# Replacements in a minibinder against a bacterial DUF2442 protein

An aspartate in a target loop met side chains from two helices of the starting binder, with hydrophobic residues, exposed backbone and more acidic groups nearby. The target was a bacterial DUF2442 domain-containing protein, and the binder was a 93-residue minibinder.

Target sequence: MILHVTDAKHLQDYQIWLKFNDDAEGVVDLSKELWGGMFEPLKDLSLFSQVKLDTELDTIVWPNGADLAPEFLHELLQQSQGTQHV

Starting binder, the first working design: QNIPKSERMQYVLHKLRRFQRQEATAKAYLYIRDAYIKIRGDKSLSEDQKFNKWVKIADKIIEEAKKKDYPKEELERLSEMQRVLREVARALQ

A model of the two together, with the target as the first chain:
């Protein structure tokens, strides 16, 4: 099954709630990803908060065009949920 | 590789996503991603036709970017991006 982000919402700071087509859902923190190229400007929370789900790319995109892979976001979610349970 | 034909463009695009961290490669990536969106939706093309057309367009986008007046470091990253595209696409044919 190809992973899709099916829903997304900016919460606070660099945290985004995500839902995937495998019914996984939860919050990821993207603060460590906001370096270089198209991601450096996203340190500005006024830009970061404008994240949206793009149904053609099946992932989140920011107004400057930056995107992240659903597989990468899903891995971050699994790591944060595993860390929280340990 | 064991990647379904319908997923080959997405797989290659994923391998290129790391090139968003520098200016020249990030601009090229956006053009390549826009081409992916248009071609994946083209119902007149088979999956092989979609992949072959998209790879040719992606390669041309990077080649044209290398002709611009970028600093040497950016040109080196564009060359790396093109090498990744060609190597991964060849492995999936």
């Amino acid at each position: 099954m190809i992973l899709h982000v099916t829903d997304a919402k900016h919460l606070q700071d660099y945290q985004i709630w995500l839902k995937f087509n495998d019914d996984a859902e939860g919050v990821v923190d993207l603060s460590k990803e906001l370096w270089g190229g198209m991601f450096e400007p996203l340190k500005d929370l006024s830009l970061f908060s404008q994240v949206k789900l793009d149904t053609e790319l099946d992932t989140i995109v920011w107004p400057n065009g930056a995107d992240l892979a659903p597989e990468f976001l899903h891995e971050l979610l699994q790591q944060s949920q595993g860390t929280q349970h340990v | 590789q064991n990647i379904p034909k319908s997923e080959r463009m997405q797989y290659v695009l994923h391998k290129l996503r790391r090139f968003q961290r520098q200016e020249a490669t990030a601009k090229a990536y956006l053009y390549i991603r826009d081409a992916y969106i248009k071609i994946r939706g083209d119902k007149s093309l088979s999956e092989d036709q979609k992949f072959n057309k998209w790879v040719k367009i992606a390669d041309k986008i990077i080649e044209e970017a290398k002709k611009k007046d970028y600093p040497k470091e950016e040109l080196e990253r564009l060359s790396e991006m093109q090498r990744v595209l060609r190597e991964v696409a060849r492995a999936l044919q």

Nothing was measured at the bench: every structure and every effect was a computational prediction.

## Tyrosine in place of Arg21

As a result of placing tyrosine at position 21, in binder helix 1, predicted affinity decreased. Arginine had formed a salt bridge with target Glu33 and hydrogen bonds to the backbone of Glu33 and Trp35. Tyrosine still lay against target Trp35 and Phe39 but lost those polar links, which probably explained the decline.

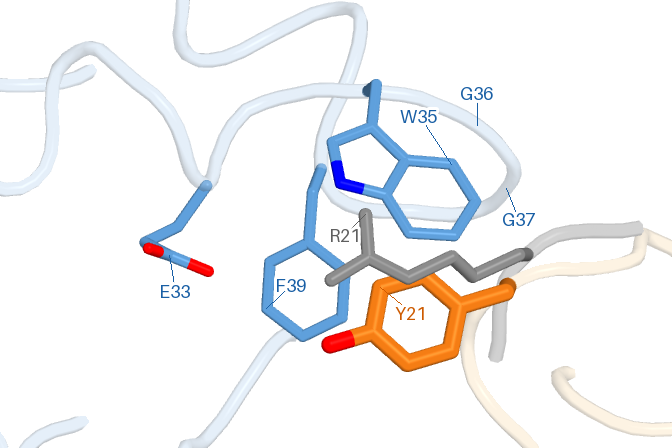
Tyrosine (orange) in place of Arg21 (gray), with target Glu33, Trp35 and Phe39 (blue). In every panel, a dashed line is a polar contact in that particular model; the discussion ignores those that don't recur across predictions.

## Leucine in place of Arg17

Leucine in place of Arg17, also in helix 1, was evaluated, and the mutant was predicted to bind more loosely than the working design. Leucine touched target Asp67, Leu68 and Ala69 but offered no polar substitute for arginine's salt bridge with Asp67. Packing alone seemed insufficient here.

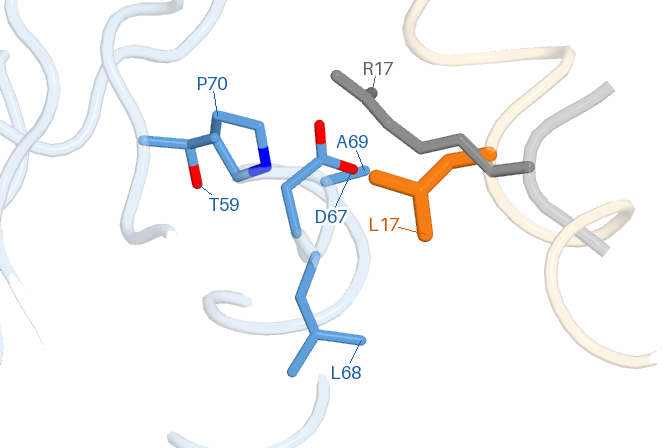
Leucine in place of Arg17, with target Asp67, Leu68 and Ala69.

## Alanine in place of Arg33

Alanine in place of Arg33, in helix 2, greatly destabilized the modelled complex. Arginine had rested against target Leu57, hydrogen-bonded to the Gly65 backbone and paired with Asp67. The mutant could not be placed reliably, plausibly because a methyl group could not fill those roles.

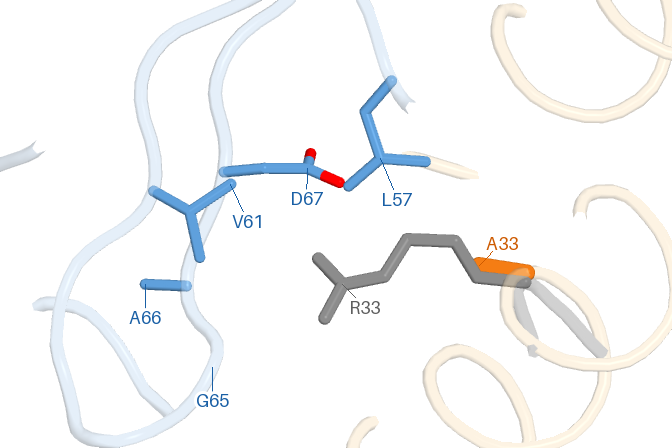
Alanine in place of Arg33, overlaid on the earlier pose, with target Leu57, Gly65 and Asp67.

## Aspartate, glutamate and leucine in place of Glu7, Gln20 and Arg33

With Asp7, Glu20 and Leu33 in the binder, predicted binding came out far weaker, and its geometry was uncertain. Glu7 had touched target Ile2, while Gln20 and Arg33 had both bonded to target Asp67. Adding an acid and removing a base beside that aspartate may have caused repulsion, but no replacement was isolated.

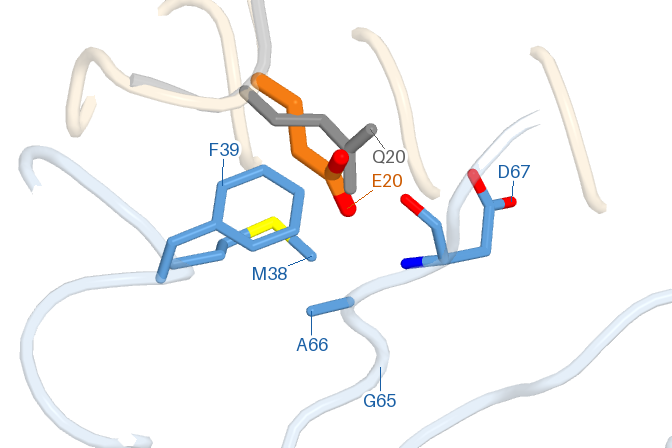
Glutamate in place of Gln20, overlaid on the earlier pose, with target Met38, Phe39 and Asp67.

## Arginine in place of Gly41

As a result of arginine replacing Gly41 in helix 2, predicted affinity increased. Glycine had made no lasting contact, whereas arginine formed a salt bridge with target Glu56. Binder Arg40 also traded its bond to the Glu56 backbone for packing and a salt bridge. Extra positive charge apparently suited this acidic loop, and the mutant became the working design.

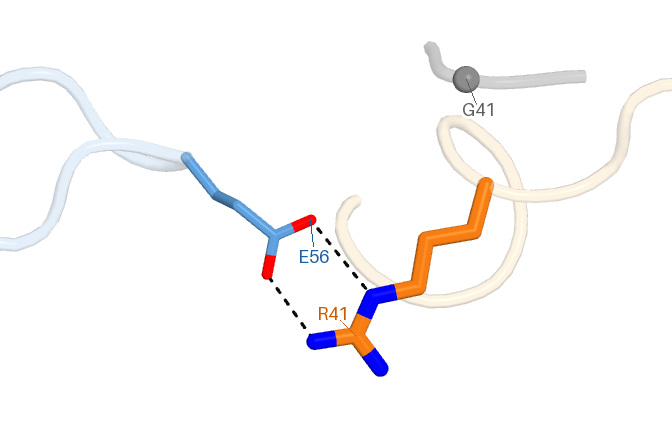
Arginine in place of Gly41, with target Glu56.

## Tyrosine in place of Gln20

Tyrosine in place of Gln20, in helix 1, gave a binder predicted to be about as tight as the working design. Glutamine's hydrogen bonds to target Met38 and Asp67 gave way to bonds with the Gly65 and Ala66 backbone, and the ring lay against Met38, Phe39 and Ala66. Gains and losses seemed to cancel, and Gln20 stayed.

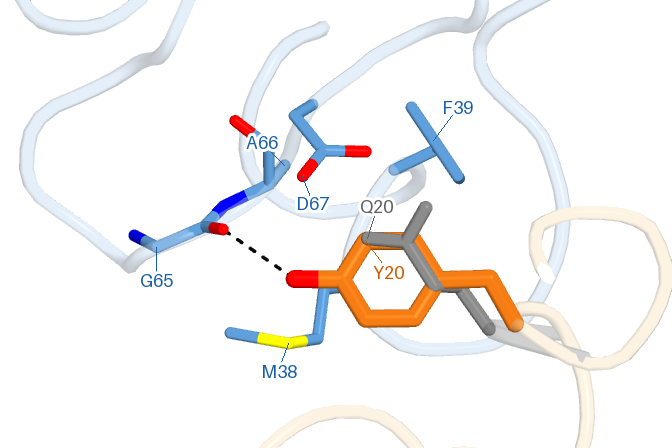
Tyrosine in place of Gln20, with target Met38, Phe39, Gly65 and Ala66.

## Phenylalanine in place of Arg40

Phenylalanine in place of Arg40, in helix 2, destabilized the modelled complex. Arginine had leaned on target Glu56 and paired with its charge, but the uncharged ring found no steady partner. Binder Ile37 also lost touch with Glu56, suggesting a looser hold on that loop.

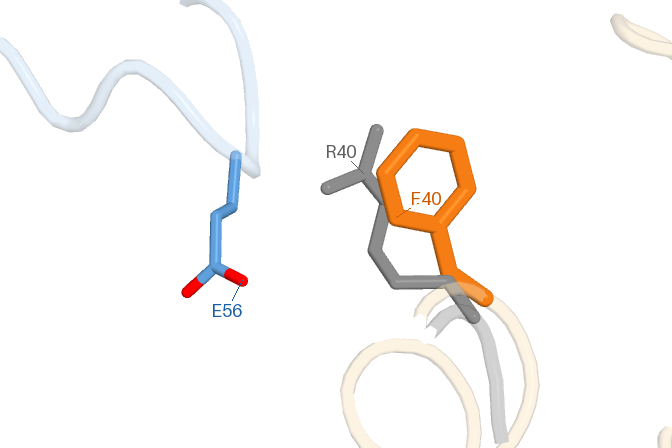
Phenylalanine in place of Arg40, with target Glu56.

## Histidine, aspartate and threonine in place of Gln10, Arg21 and Gln22

With His10, Asp21 and Thr22 in the binder, computed binding came out far weaker, leaving no dependable arrangement. Gln10 in helix 1 had hydrogen-bonded to target Leu57 and Asp58, while Gln22, in a loop, had only grazed target Gly37. Reversing the charge of Arg21 opposite target Glu33 was a plausible cause, though it was not tested alone.

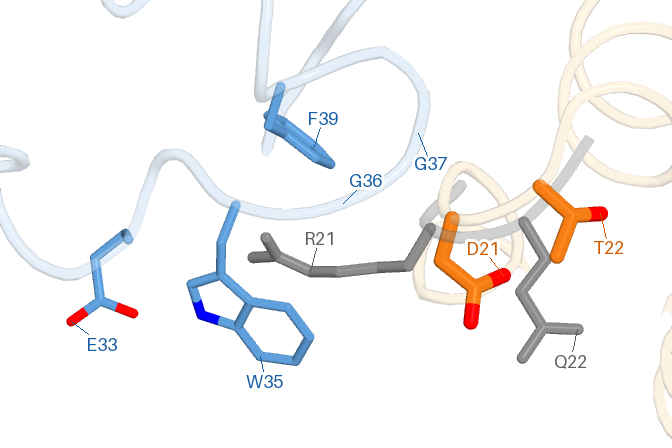
Aspartate and threonine in place of Arg21 and Gln22, with target Glu33, Trp35 and Gly37.

## Asparagine in place of Ile37

As a result of asparagine replacing Ile37 in helix 2, predicted affinity fell. Isoleucine had nestled against target Glu56 and Leu57. Asparagine scarcely reached either, and binder Arg40 lost its salt bridge to Glu56. A polar amide was probably a poor neighbor for the target's leucine.

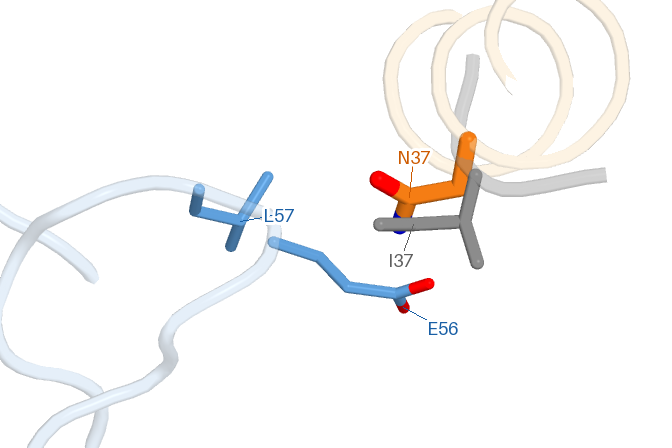
Asparagine in place of Ile37, with target Glu56 and Leu57.

## Tryptophan in place of Tyr11

Tryptophan in place of Tyr11, in helix 1, was evaluated, and the mutant was predicted to bind about as tightly as the working design. Tyrosine had brushed target Ile2, and tryptophan brushed Glu71 instead, so the position appeared peripheral. New packing by binder His14 against target Ala69 and Glu71 brought no evident benefit, and Tyr11 stayed.

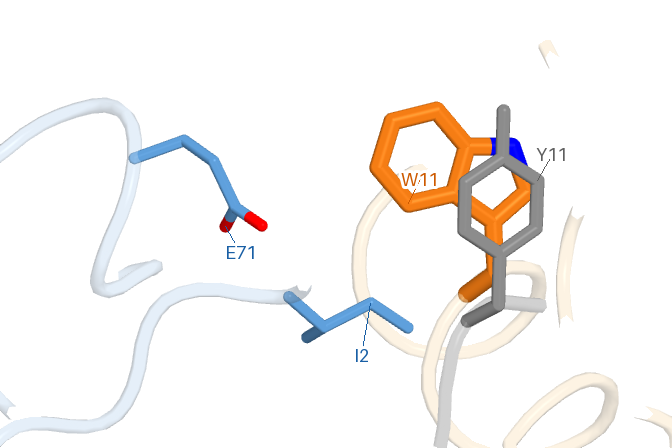
Tryptophan in place of Tyr11, with target Ile2 and Glu71.

## Tyrosine in place of Arg21, alongside Arg41

Tyrosine in place of Arg21, now in the binder carrying Arg41, destabilized the modelled complex. The ring contacted target Trp35, Gly36 and Phe39, but the bonds to Glu33 and the Trp35 backbone vanished again. Broader packing apparently did not compensate.

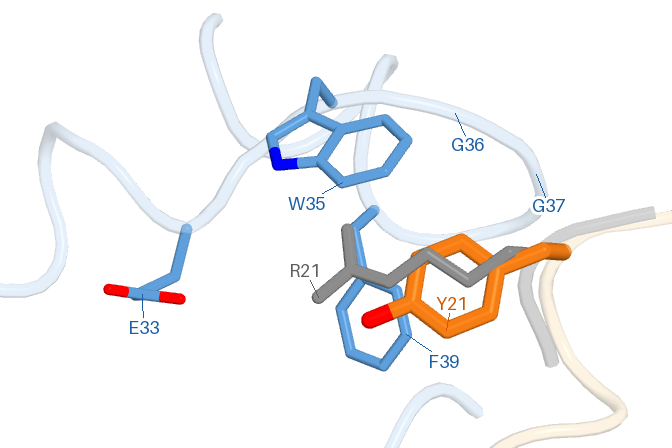
Tyrosine in place of Arg21, with target Glu33, Trp35, Gly36 and Phe39.

## Tyrosine, threonine and tyrosine in place of Gln20, Tyr29 and Arg33

With Tyr20, Thr29 and Tyr33 in the binder, predicted binding came out far weaker, and no trustworthy placement emerged. All three original residues had bonded to target Asp67. Since Tyr20 alone had been tolerated, suspicion fell on the two helix 2 replacements, or on disturbing so many of that aspartate's partners together.

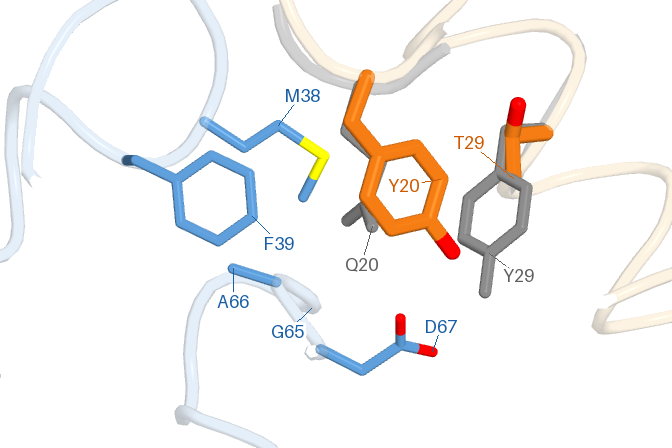
Tyrosine and threonine in place of Gln20 and Tyr29, overlaid on the earlier pose, with target Met38 and Asp67.

## Aspartate in place of Arg40

As a result of aspartate replacing Arg40, computed affinity decreased. The salt bridge to target Glu56 disappeared, as did binder Ile37's contact with that residue. Aspartate might have been repelled, but neutral phenylalanine had also fared worse, so losing arginine's contact was the simpler explanation.

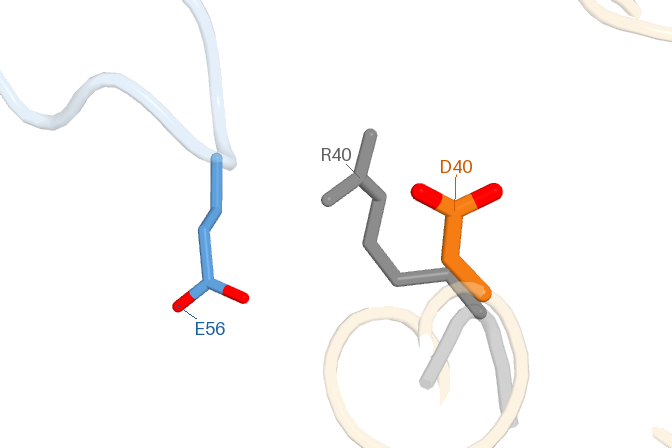
Aspartate in place of Arg40, with target Glu56.

## Valine in place of Ile37

Valine in place of Ile37 gave a binder expected to be about as tight as the working design, which kept isoleucine. Like asparagine, valine only skimmed target Glu56 and Leu57. Their different outcomes suggested that hydrophobic character mattered more here than close packing.

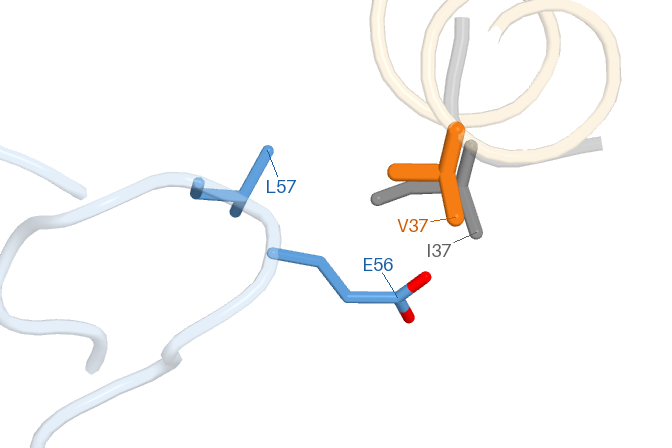
Valine in place of Ile37, with target Glu56 and Leu57.

## Histidine, asparagine and leucine in place of Arg21, Tyr36 and Ile37

Introducing His21, Asn36 and Leu37 into the binder stabilized the modelled complex. Histidine kept arginine's packing against target Trp35 and Phe39 and its bond to the Trp35 backbone, while a hydrogen bond to Glu33 replaced the salt bridge. In helix 2, asparagine gave up tyrosine's contacts with target Glu56 and Leu57, and leucine preserved isoleucine's.

Elsewhere, binder Glu7 gained contacts with target Met1 and Ile2, and binder Arg40 lost its packing and salt bridge with target Glu56. No single replacement could be credited, and all three entered the working design.

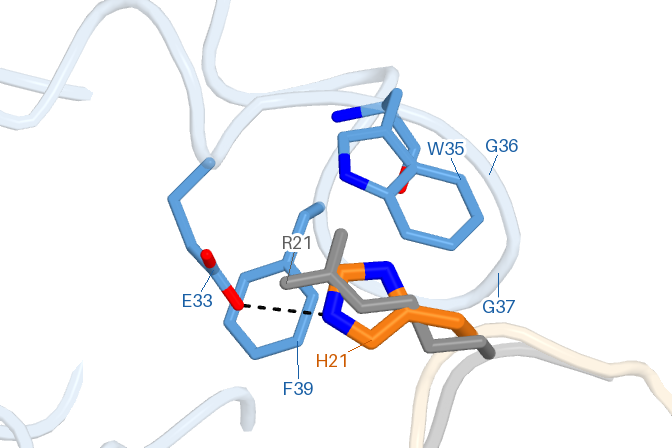
Histidine in place of Arg21, with target Glu33, Trp35 and Phe39.

## Tyrosine in place of Leu37

With tyrosine in place of Leu37, predicted binding came out far weaker than for the working design. Leucine had fitted against target Glu56 and Leu57. The ring may have been too bulky there, although the mutant's position was too uncertain to confirm a clash.

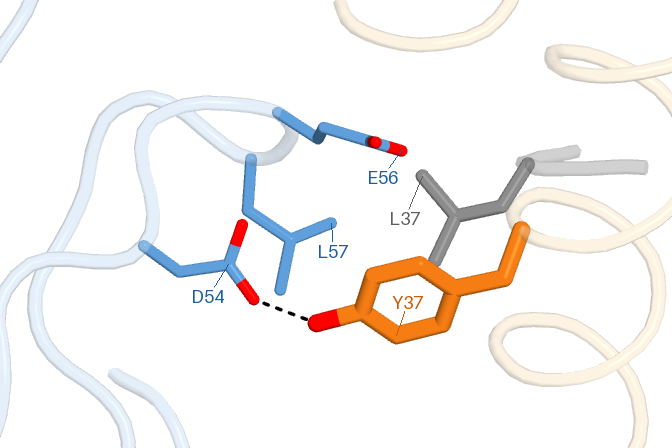
Tyrosine in place of Leu37, with target Asp54, Glu56 and Leu57.

## Asparagine in place of Arg17

As a result of asparagine replacing Arg17, predicted affinity increased greatly. The salt bridge to target Asp67 gave way to hydrogen bonds with its side chain and with the backbone of Asp67 and Ala69, alongside packing against Leu68 and Ala69. The short amide seemed to match the loop's exposed backbone, as leucine could not.

Binder Gln20 and His21 lost hydrogen bonds to the side chains of target Asp67 and Glu33, respectively, but the trade appeared favorable. Asn17 joined the working design.

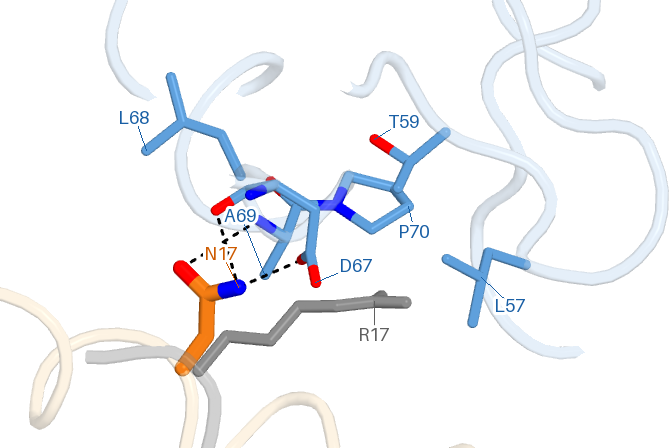
Asparagine in place of Arg17, with target Asp67, Leu68 and Ala69.

## Threonine in place of His14

Threonine in place of His14, in helix 1, was evaluated, and the mutant was predicted to bind more loosely. Histidine had covered target Ala69, Pro70 and Glu71 and hydrogen-bonded to Glu71. Threonine, probably too short, hardly reached them, and binder Gln10 lost its bond to target Asp58. His14 stayed.

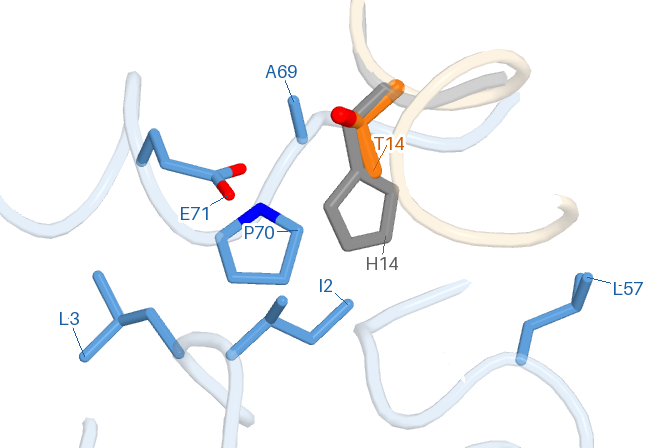
Threonine in place of His14, with target Ala69, Pro70 and Glu71.

## What the predictions favored

The best design carried Asn17, His21, Asn36, Leu37 and Arg41. Its interface was confidently modelled, and it was predicted to bind far better than the start.

Final sequence: QNIPKSERMQYVLHKLNRFQHQEATAKAYLYIRDANLKIRRDKSLSEDQKFNKWVKIADKIIEEAKKKDYPKEELERLSEMQRVLREVARALQ

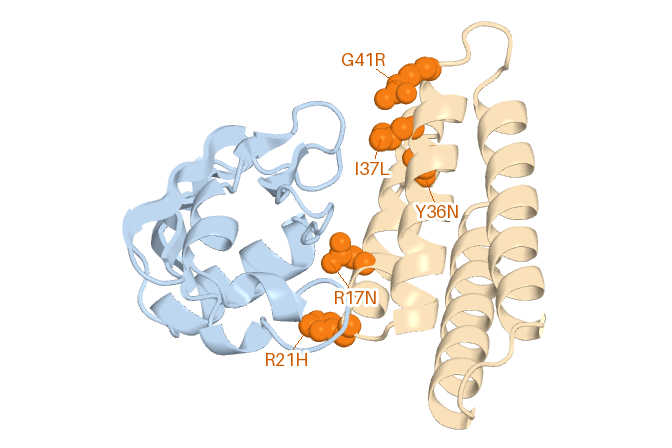
The final complex, with the target pale blue, the binder pale orange and side chains that differ from the start as orange spheres.

The predictions favored surrounding target Asp67 with polar partners: binder Asn17, Gln20, Tyr29 and Arg33. At position 17, an amide that bonded to the target backbone outperformed a positive charge. Binder position 21 suited arginine or histidine, which combined packing against target Trp35 and Phe39 with a bond to the Trp35 backbone, while binder His14 supplied the reach to target Ala69 through Glu71. Beside target Glu56 and Leu57, the preference was for an aliphatic residue at binder position 37 and arginines at 40 and 41.

The predictions argued against truncating binder Arg33 or His14, and against leucine at 17, tyrosine at 21, asparagine or tyrosine at 37, and phenylalanine or aspartate at 40. New acidic side chains facing this acidic site also looked unfavorable, although much of that evidence came from combined replacements.